Interviewer: The target is a tail assembly protein: MATFTLEKLREAADKKYAPTVIEAGDDSFTLQNLLRMEDSRRKRVSKLLEKADALSDEKEASTDFDATVKIFREIVVEAEANGRGKELVELVNDDAVLIDVVTAWLEASQAGEV

The starting antibody Fv, with each chain numbered sequentially, is: VH: EVQLQQSGPELVQPGASVKISCKTSGYYLRFGTVHWVKQSHGKSLEWIGGINLFYGTTSYKQSFKDKATLTVDKSSSTAYMELNSLTSEDSAVYYCATIKQPYWGQGTLVTVSA VL: DILLTQSPAILSVSPGERVSFSCRASQSIDLDLHWFQQRINGSPRLLIEYVVLLNSGIPSRFSGSGSGTDFTLTINSVESEDIADYYCQQRKSKSPTFGSGTKLEIK

Folding the sequences together gives this model.
């Protein structure tokens, strides 16, 4: 029988569910791991991800890009830990960079487990 | 639900090329990374490389840079690996996987024989 | 590349026995050590993430320990369905690597 300390379990969980941190000069923004978000927010983000996936099934590329960017802005607003998501979206001010940010967050969040 | 479905087994001659596919489904995989892993008979697992399904950016283990080429078809969420200049040393089962997540394809057997 | 060395290559035990698998890393990988099971003709199956976190659906007889360079997977009471190959994996580096594997046999 293995014995775990609570500290070891917490340390492992913190690595598995680490947030995604975006540094901008002296500012820092924290996108919560999807599985660490409050339940109602997590459900809203999950629906947004389902919507994004449905767009790719229909696929005209330019329509998919604009619609994906809109959904990704909403995801950033929901995921930012300190209510500064809109500020981050404005600061990024580049649709390709926004997609990079959300993609990094999706990979870190293991989003398929939601 | 997340699924990775690979193309069927290949029997090829030395010197030929082979291209195997990994069809992904699940809304988060559109934006994530698919990894490829080689397993020779009776041997361990060896990471080949990975490709981001949205951007098509790749990373490779150095020993596979001249052997494998990873591509993606974004509209079908299908990752591909092409192995060139096949020798008997390339005979193996090849897996696609989302290594940070617990999802693996069923494997594709490649047999290189004269 | 970070080398993972697994020992022994083969473990042969009786049902109900406790068994431990060793994985040693060539440099510190902190807690970025993960364990996989592969039954004959099957794909790898994730057992444990980050040394100690049991994956969903994995029986509680499986556990992990260690940190830094020395890691252990333990099956407290081996069952016949545990016949498989076991691999450790590190994800500390951007080039993930797997150990050489340990085969579990049941007498």
């Amino acid at each position: 029988m293995a014995t775990f300390t609570l500290e070891k379990l917490r340390e492992a969980a913190d690595k598995k569910y680490a947030p995604t941190v975006i540094e901008a000069g002296d500012d820092s923004f924290t996108l919560q791991n999807l599985l660490r978000m409050e339940d109602s927010r997590r459900k809203r983000v999950s629906k947004l991800l389902e919507k994004a996936d449905a767009l790719s099934d229909e696929k005209e590329a330019s329509t998919d890009f604009d619609a994906t960017v809109k959904i990704f802005r909403e995801i950033v607003v929901e995921a930012e830990a300190n209510g500064r998501g809109k500020e981050l979206v404005e600061l990024v001010n580049d649709d390709a960079v926004l997609i990079d940010v959300v993609t990094a967050w999706l990979e870190a969040s293991q989003a398929g487990e939601v | 639900e997340v699924q990775l479905q690979q193309s069927g087994p290949e029997l090829v001659q030395p010197g030929a090329s082979v291209k195997i596919s990994c069809k992904t489904s699940g809304y988060y995989l559109r934006f994530g990374t698919v990894h490829w892993v080689k397993q020779s008979h009776g041997k361990s697992l060896e990471w080949i490389g990975g490709i981001n399904l949205f951007y098509g950016t790749t990373s490779y283990k150095q020993s596979f840079k001249d052997k494998a080429t990873l591509t993606v078809d974004k509209s079908s969420s299908t990752a591909y690996m092409e192995l060139n200049s096949l020798t008997s040393e390339d005979s193996a089962v090849y897996y696609c996987a989302t290594i940070k997540q617990p999802y693996w394809g069923q494997g594709t057997l490649v047999t290189v024989s004269a | 590349d970070i080398l993972l060395t697994q020992s022994p290559a083969i473990l042969s035990v009786s049902p109900g026995e406790r068994v431990s698998f060793s994985c040693r890393a060539s440099q510190s990988i902190d807690l970025d050590l993960h364990w996989f099971q592969q039954r004959i003709n099957g794909s790898p199956r994730l057992l444990i993430e980050y040394v100690v976190l049991l994956n969903s659906g994995i029986p509680s007889r499986f556990s992990g320990s260690g940190s830094g360079t020395d890691f252990t997977l333990t099956i407290n009471s081996v069952e016949s369905e545990d016949i498989a190959d076991y691999y450790c994996q590190q994800r500390k580096s951007k080039s993930p690597t797997f150990g050489s594997g340990t085969k579990l046999e049941i007498k």

Designer: Every structure and every conclusion about binding here is a computational prediction, not a measurement.

Interviewer: Step 1 makes VH Y27R, Y28R and F31Y. VH Y27 touches target L49, D53 and A111, VH Y28 target A111 and G112, and VH F31 target A52, F72 and L106. Does this loosen the hold?

Designer: No, the predicted hold is about the same, so the start remains the reference. The arginines keep only target D53 and G112, respectively. VH Y31 retains target F72 and L106 and hydrogen-bonds to the A52 backbone, so another aromatic ring seems tolerable.

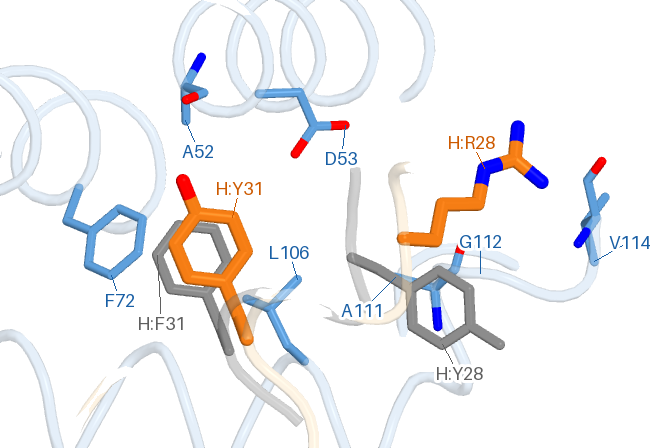
VH F31Y and Y28R near target F72, L106 and G112, with old side chains gray, new ones orange and target residues blue. Dashes in these pictures mark polar contacts in a single prediction; a bond that most other predictions lack is treated as absent in the text.

Interviewer: Step 2 pairs VH Y27H, replacing that same tyrosine, with VH G32L, where glycine grazes target E107. Is affinity expected to increase?

Designer: Yes, an increase is expected, and this becomes the reference. VH H27 makes only faint contacts, while VH L32 packs against target L106 and E107. Leucine plausibly fills space that glycine leaves empty, though the mutations aren't tested separately.

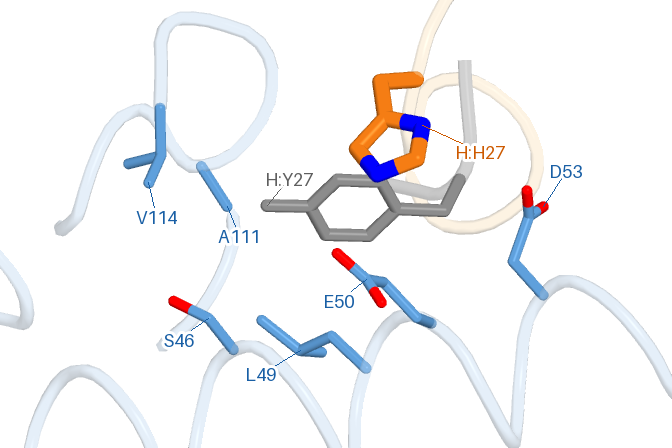
VH Y27H near target L49, E50 and D53.

Interviewer: Step 3 makes VH L32I, at that leucine, with VL Y50R and L53F. Both VL residues contact target A12 and K16, and the tyrosine also K15. Is binding gained or reduced?

Designer: Greatly reduced, by prediction, so the reference stays. No reliable pose emerges, leaving no contacts to interpret. Arginine beside two target lysines could be repelled, but that is conjecture.

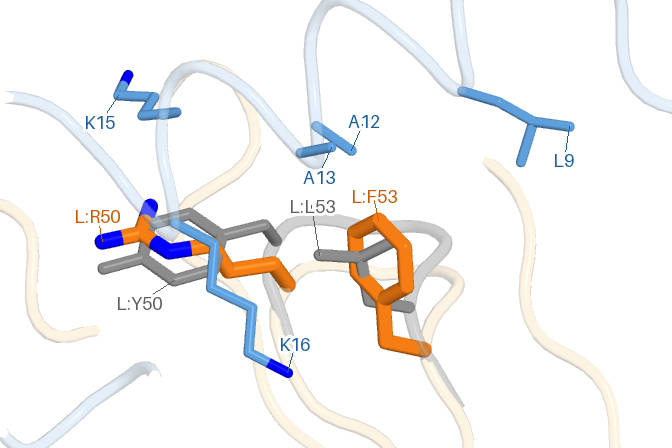
VL L53F and Y50R near target A12, K15 and K16.

Interviewer: Step 4 makes VH Y28E, VH Q101L and VL V52I. VH Y28 now contacts target S46, L49, E50 and A111, VH Q101 target Q110, G112 and E113, and VL V52 target F4, K8 and L9. Tell me whether binding is affected.

Designer: It seems to be: modelled binding weakens, and we keep the reference. VL I52 adds target A12 and VH L101 trades target E113 for A111, but VH E28 has no lasting contact. Glutamate probably suits neither greasy target L49 nor acidic E50.

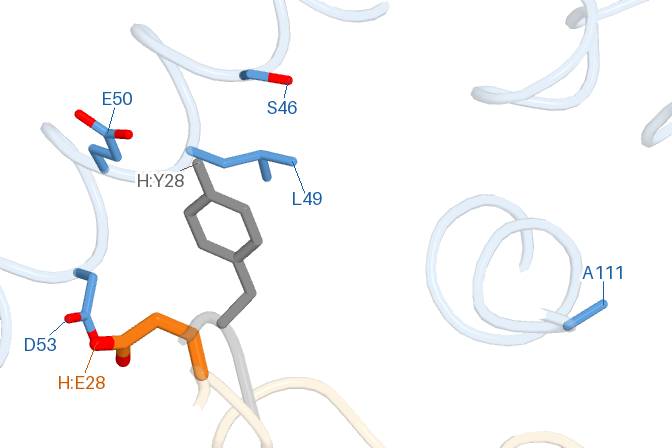
VH Y28E near target L49, E50 and A111.

Interviewer: Step 5 makes VH F31K, N52H and Q101N. VH F31 rests on target A52, D53, F72 and L106, VH N52 skims target T103 and E107, and VH Q101 meets target Q110, G112 and E113. Is the hold reduced?

Designer: Yes, the predicted hold is reduced, so none is kept. VH H52 packs on target T103, but VH K31 keeps only target F72 and VH N101 loses steady contact. A charged chain likely substitutes poorly for a ring on this hydrophobic patch.

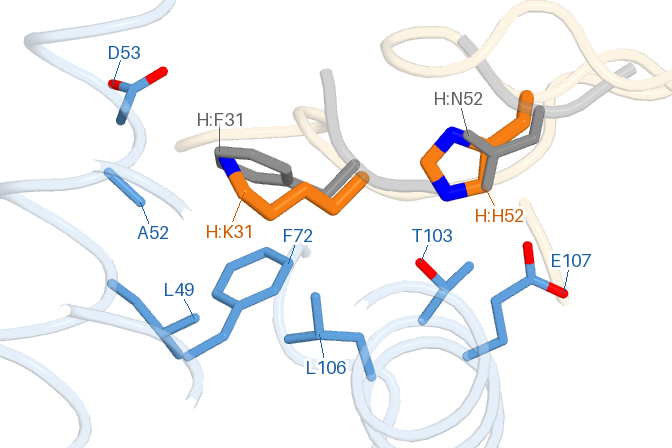
VH F31K and N52H near target F72, T103 and L106.

Interviewer: Step 6 makes VH H27Y, Y55T and T57V. The histidine brushes target E50, D53 and G112, the tyrosine lies on target I99, and the threonine has no steady partner. Should affinity rise?

Designer: Yes, a rise is expected, giving a new reference. VH Y27 packs on target E50, VH T55 barely reaches target I99 and D100, and VH V57 stays free. Unmutated VH R30 switches its salt bridge from target D53 to D64 and hydrogen-bonds to the A52 backbone. The loop may sit better, though no single mutation can be credited.

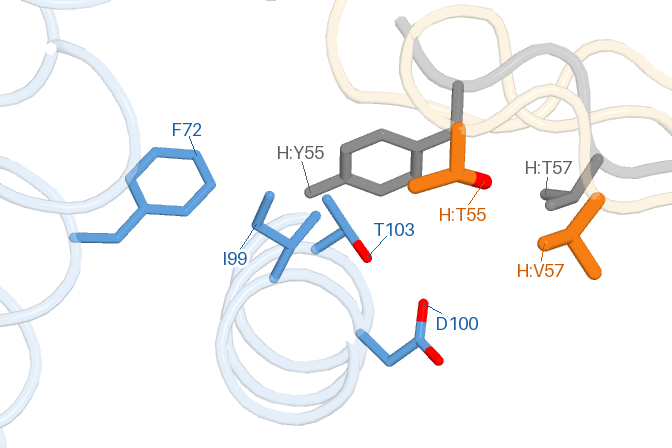
VH Y55T and T57V near target I99, D100 and T103.

Interviewer: Step 7 makes VH R30P, N52S and Y103Q. Besides those bonds, VH R30 packs on target L55 and S56. VH N52 grazes target T103 and E107, and VH Y103 target E113. Gained or reduced?

Designer: Reduced, in the prediction, and the reference stands. The pose shifts: VH P30 touches only target D53, VH S52 skims target T103, and VH Q103 has no stable contact. Proline cannot reproduce arginine's salt bridge or hydrogen bond, which probably contributes.

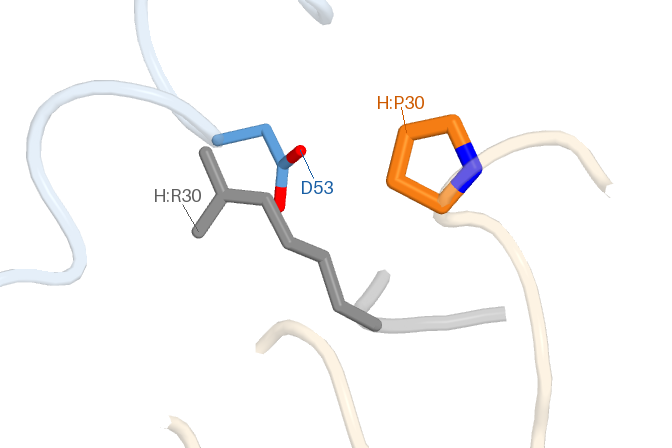
VH R30P near target D53, with the old binder laid onto the new pose.

Interviewer: Step 8 makes VH T33S, VH P102G and VL K94S. Only the threonine engages the target, hydrogen-bonding to E107 through backbone and side chain. Do they affect binding?

Designer: They don't appear to in the model, so the reference stays. VH S33 keeps just the backbone bond, which may suffice, and the other two remain unengaged.

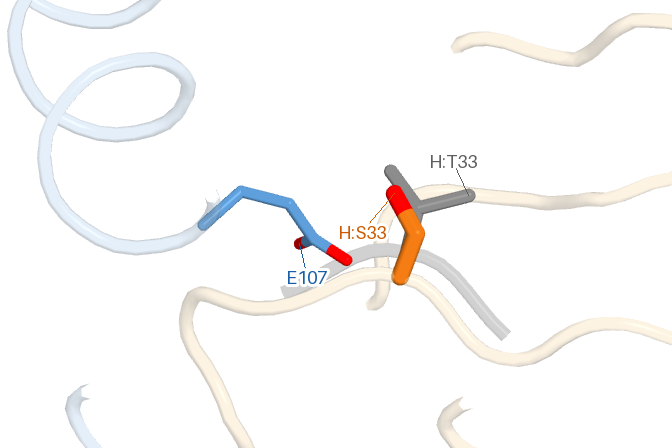
VH T33S beside target E107.

Interviewer: Step 9 makes VH F54V, VL L31F and VL Y50F. VH F54 covers target T68 and I99, VL L31 target E11, A12 and K15, and VL Y50 target A12, K15 and K16. Does the hold loosen?

Designer: Yes, the predicted hold is far weaker, and all are dropped. VL F50 keeps its contacts, but VH V54 loses target T68 and VL F31 retains only target E11. Valine may be too short and phenylalanine too bulky. VH R30, F31 and L32 each lose a partner too.

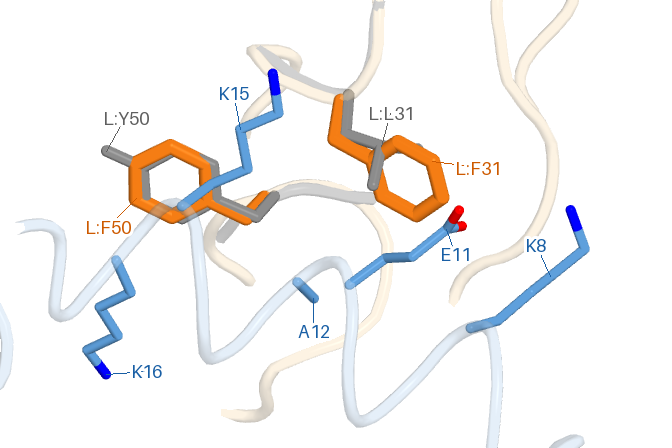
VL Y50F and L31F near target E11, A12, K15 and K16.

Interviewer: Step 10 makes VH Y27H, L29I and T33S. The tyrosine contacts target E50, the leucine has no steady partner, and the threonine bonds to target E107. Is higher affinity expected?

Designer: Yes, it is expected, and this becomes the reference. VH H27 makes glancing contacts, VH I29 none that last, and VH S33 holds both bonds to target E107. Nearby, VH Y28 regains target E50, and VH R30 adds a salt bridge and hydrogen bond to target D53. I infer a subtle reseating of the loop. Swaps in both directions at VH 27 accompany gains, so histidine itself earns no credit.

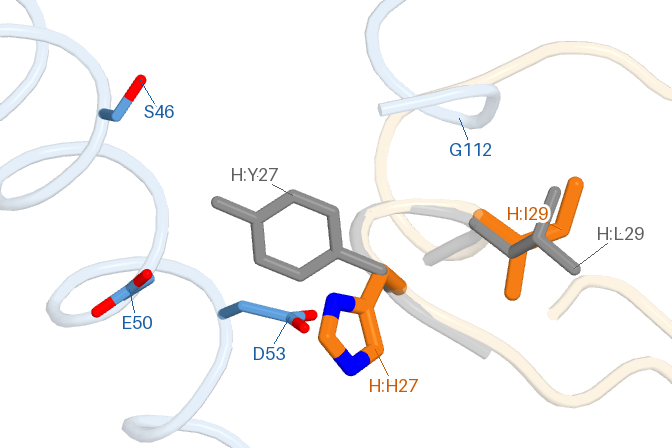
VH Y27H and L29I near target E50, D53 and G112.

Interviewer: Step 11 makes VH V34I, VH I99V and VL K94S, all at residues without steady target contact. Is binding gained or reduced?

Designer: Neither; predicted binding is essentially unchanged, and the reference remains. Only VH V99 brushes the target, at E107, so these positions probably offer little leverage.

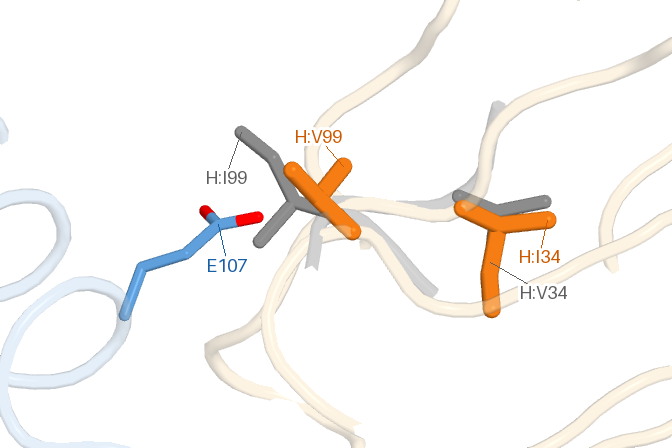
VH I99V and V34I with target E107.

Interviewer: Step 12 makes VH I99K, VH K100T and VL E49Q. The isoleucine is unengaged, and VH K100 skims target E107, A108, Q110 and E113. VL E49 forms a salt bridge with target K16 but sits near acidic E113. Does binding change?

Designer: It doesn't appear to computationally, so nothing is carried forward. VH K99 packs on target E107, VH T100 grazes target Q110 and E113, and VL Q49 hydrogen-bonds to target K16. Losing an attraction and a repulsion together may cancel out.

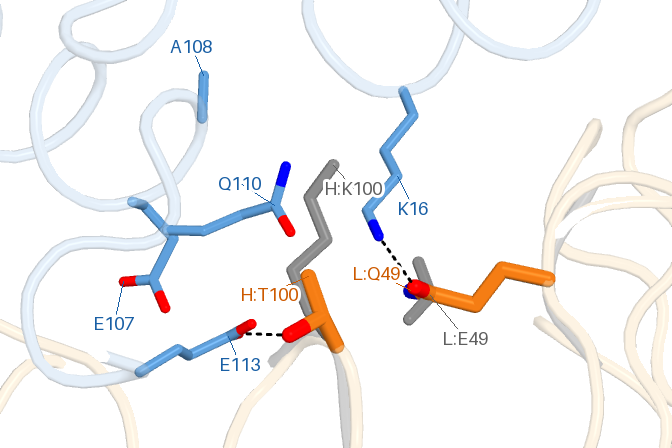
VH K100T and VL E49Q near target K16, Q110 and E113.

Interviewer: Step 13 makes VH F31H, VH I99Y and VL V52Q. VH F31 now spans target A52, D53, T68, F72 and L106, VH I99 is free, and VL V52 meets target F4, K8 and L9. Is the hold reduced?

Designer: Yes, the modelled hold is reduced, and the reference stays. VH Y99 reaches target E107, but VH H31 loses target D53 and T68, and VL Q52 gains target A12 while giving up F4 and L9. Both polar replacements likely fit these greasy surfaces less well.

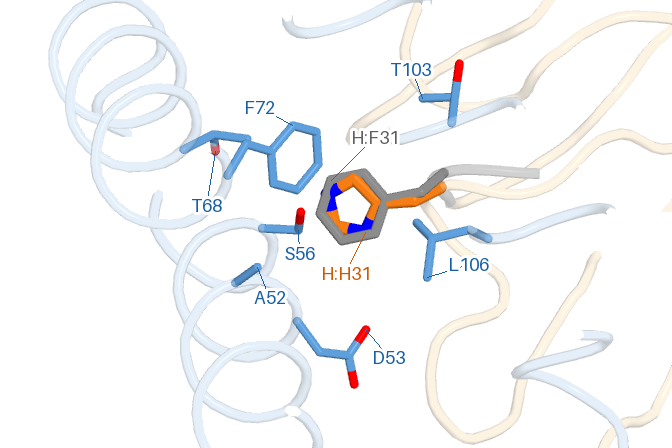
VH F31H near target A52, T68, F72 and L106.

Interviewer: Step 14 makes VH Y28N and VL Y50E. The VH tyrosine lies across target L49, E50, D53 and A111, and the VL tyrosine across target A12, K15 and K16. Is affinity expected to increase?

Designer: No, a decrease is expected, so neither is kept. VH N28 hydrogen-bonds to target D53 and A111 but loses L49 and E50. VL E50 keeps the same neighbours without forming a salt bridge. Lost aromatic surface may outweigh the polar gain.

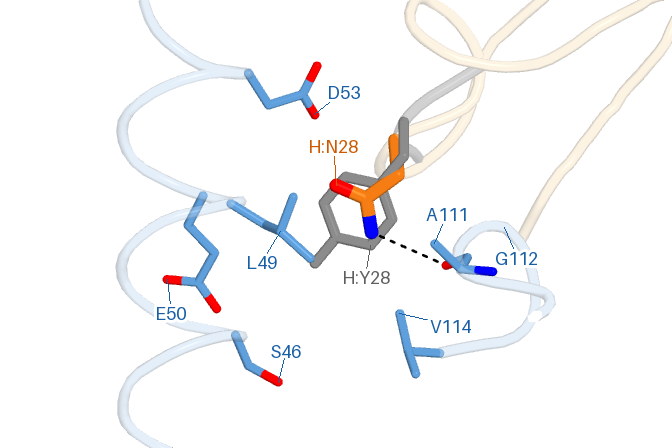
VH Y28N near target L49, E50, D53 and A111.

Interviewer: Step 15 makes VH F31T, VH L32I and VL Y50R. These replace the ring on target F72, the leucine on target L106 and E107, and the tyrosine by target K15 and K16. Gained or reduced?

Designer: Sharply reduced, as predicted binding goes, and the reference stands. There is no trustworthy pose to explain it. VH L32I and VL Y50R also appear together in step 3, which casts suspicion on them without separating them.

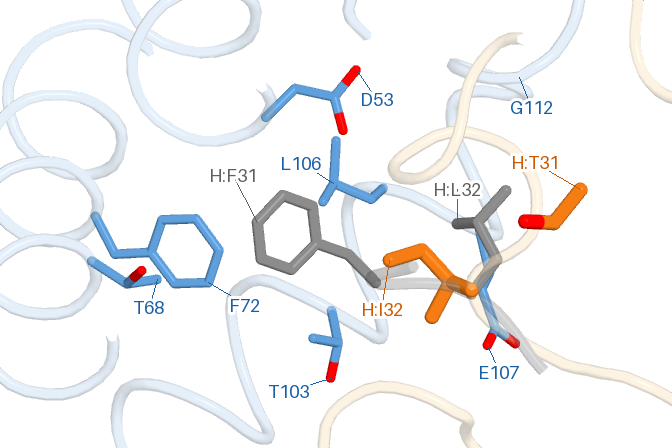
VH F31T and L32I near target F72, L106 and E107, with the variant laid onto the earlier design's pose.

Interviewer: Step 16 makes VH V57N and VL L53Y. The valine grazes target D100, and the leucine rests on target A12 and K16. Tell me whether they affect binding.

Designer: They don't appear to in the prediction, so we keep the reference. VH N57 hydrogen-bonds to target D100, and VL Y53 adds target L9 and A13. However, VL Y50 loses target A12 and VL V52 loses target L9, so the larger ring may just displace its neighbours.

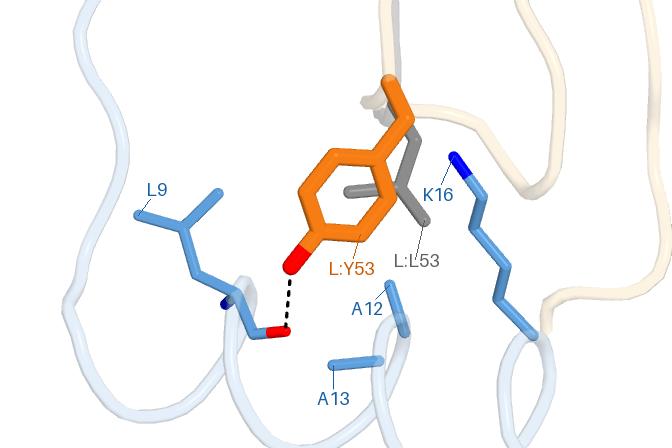
VL L53Y near target L9, A12, A13 and K16.

Interviewer: Step 17 makes VH Y28R, R30S and L32F. The tyrosine covers target L49, E50, D53 and A111, the arginine bridges target D53 and D64, and the leucine meets target L106 and E107. Does the hold weaken?

Designer: Yes, the predicted hold weakens, and the reference stays. VH R28 keeps target L49 and A111 and bonds to S46. VH S30 has just a hydrogen bond to target D53, and VH F32 slides off target L106 toward A111 and G112. Since VH Y28R is tolerated in step 1, I suspect the lost salt bridges and leucine packing.

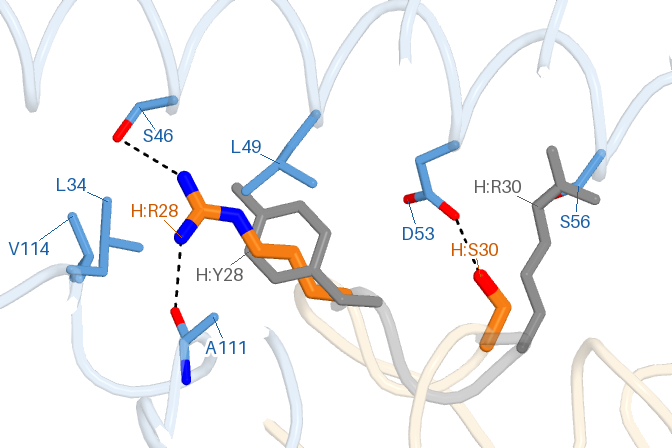
VH Y28R and R30S near target S46, L49, D53 and A111.

Interviewer: Which design is best overall?

Designer: The one from step 10, carrying VH Y27H, L29I, G32L, T33S, Y55T and T57V. It is predicted to bind far better than the start, with a confidently modelled interface: VH: EVQLQQSGPELVQPGASVKISCKTSGHYIRFLSVHWVKQSHGKSLEWIGGINLFTGVTSYKQSFKDKATLTVDKSSSTAYMELNSLTSEDSAVYYCATIKQPYWGQGTLVTVSA VL: DILLTQSPAILSVSPGERVSFSCRASQSIDLDLHWFQQRINGSPRLLIEYVVLLNSGIPSRFSGSGSGTDFTLTINSVESEDIADYYCQQRKSKSPTFGSGTKLEIK

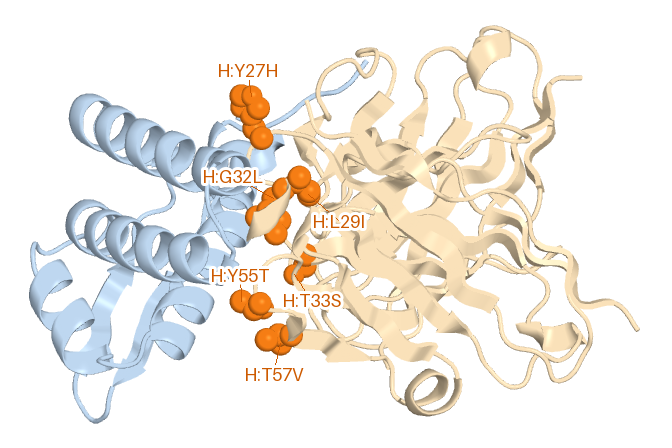
The whole final complex, target pale blue and binder pale orange, with side chains that differ from the start as orange spheres.

Interviewer: What does this target want from a binder?

Designer: The predictions favor an interface centred on CDR-H1, though the mutations come in groups, so individual preferences are inferred. That means tyrosine at VH 28 over target L49, arginine at VH 30 for target D53 and D64, an aromatic ring at VH 31 against target F72 and L106, leucine at VH 32, and serine or threonine at VH 33 for target E107. VH F54 adds hydrophobic cover on target T68 and I99.

Along the target's N-terminal helix, they favor leucine at VL 31, tyrosine at VL 50, a small hydrophobic residue at VL 52, and a partner for target K16 at VL 49.

They disfavor acidic or small polar residues at VH 28, lysine, histidine or threonine at VH 31, losing VH R30, and combining VH L32I with VL Y50R. Extra hydrogen bonds seem to offer little when they cost existing packing.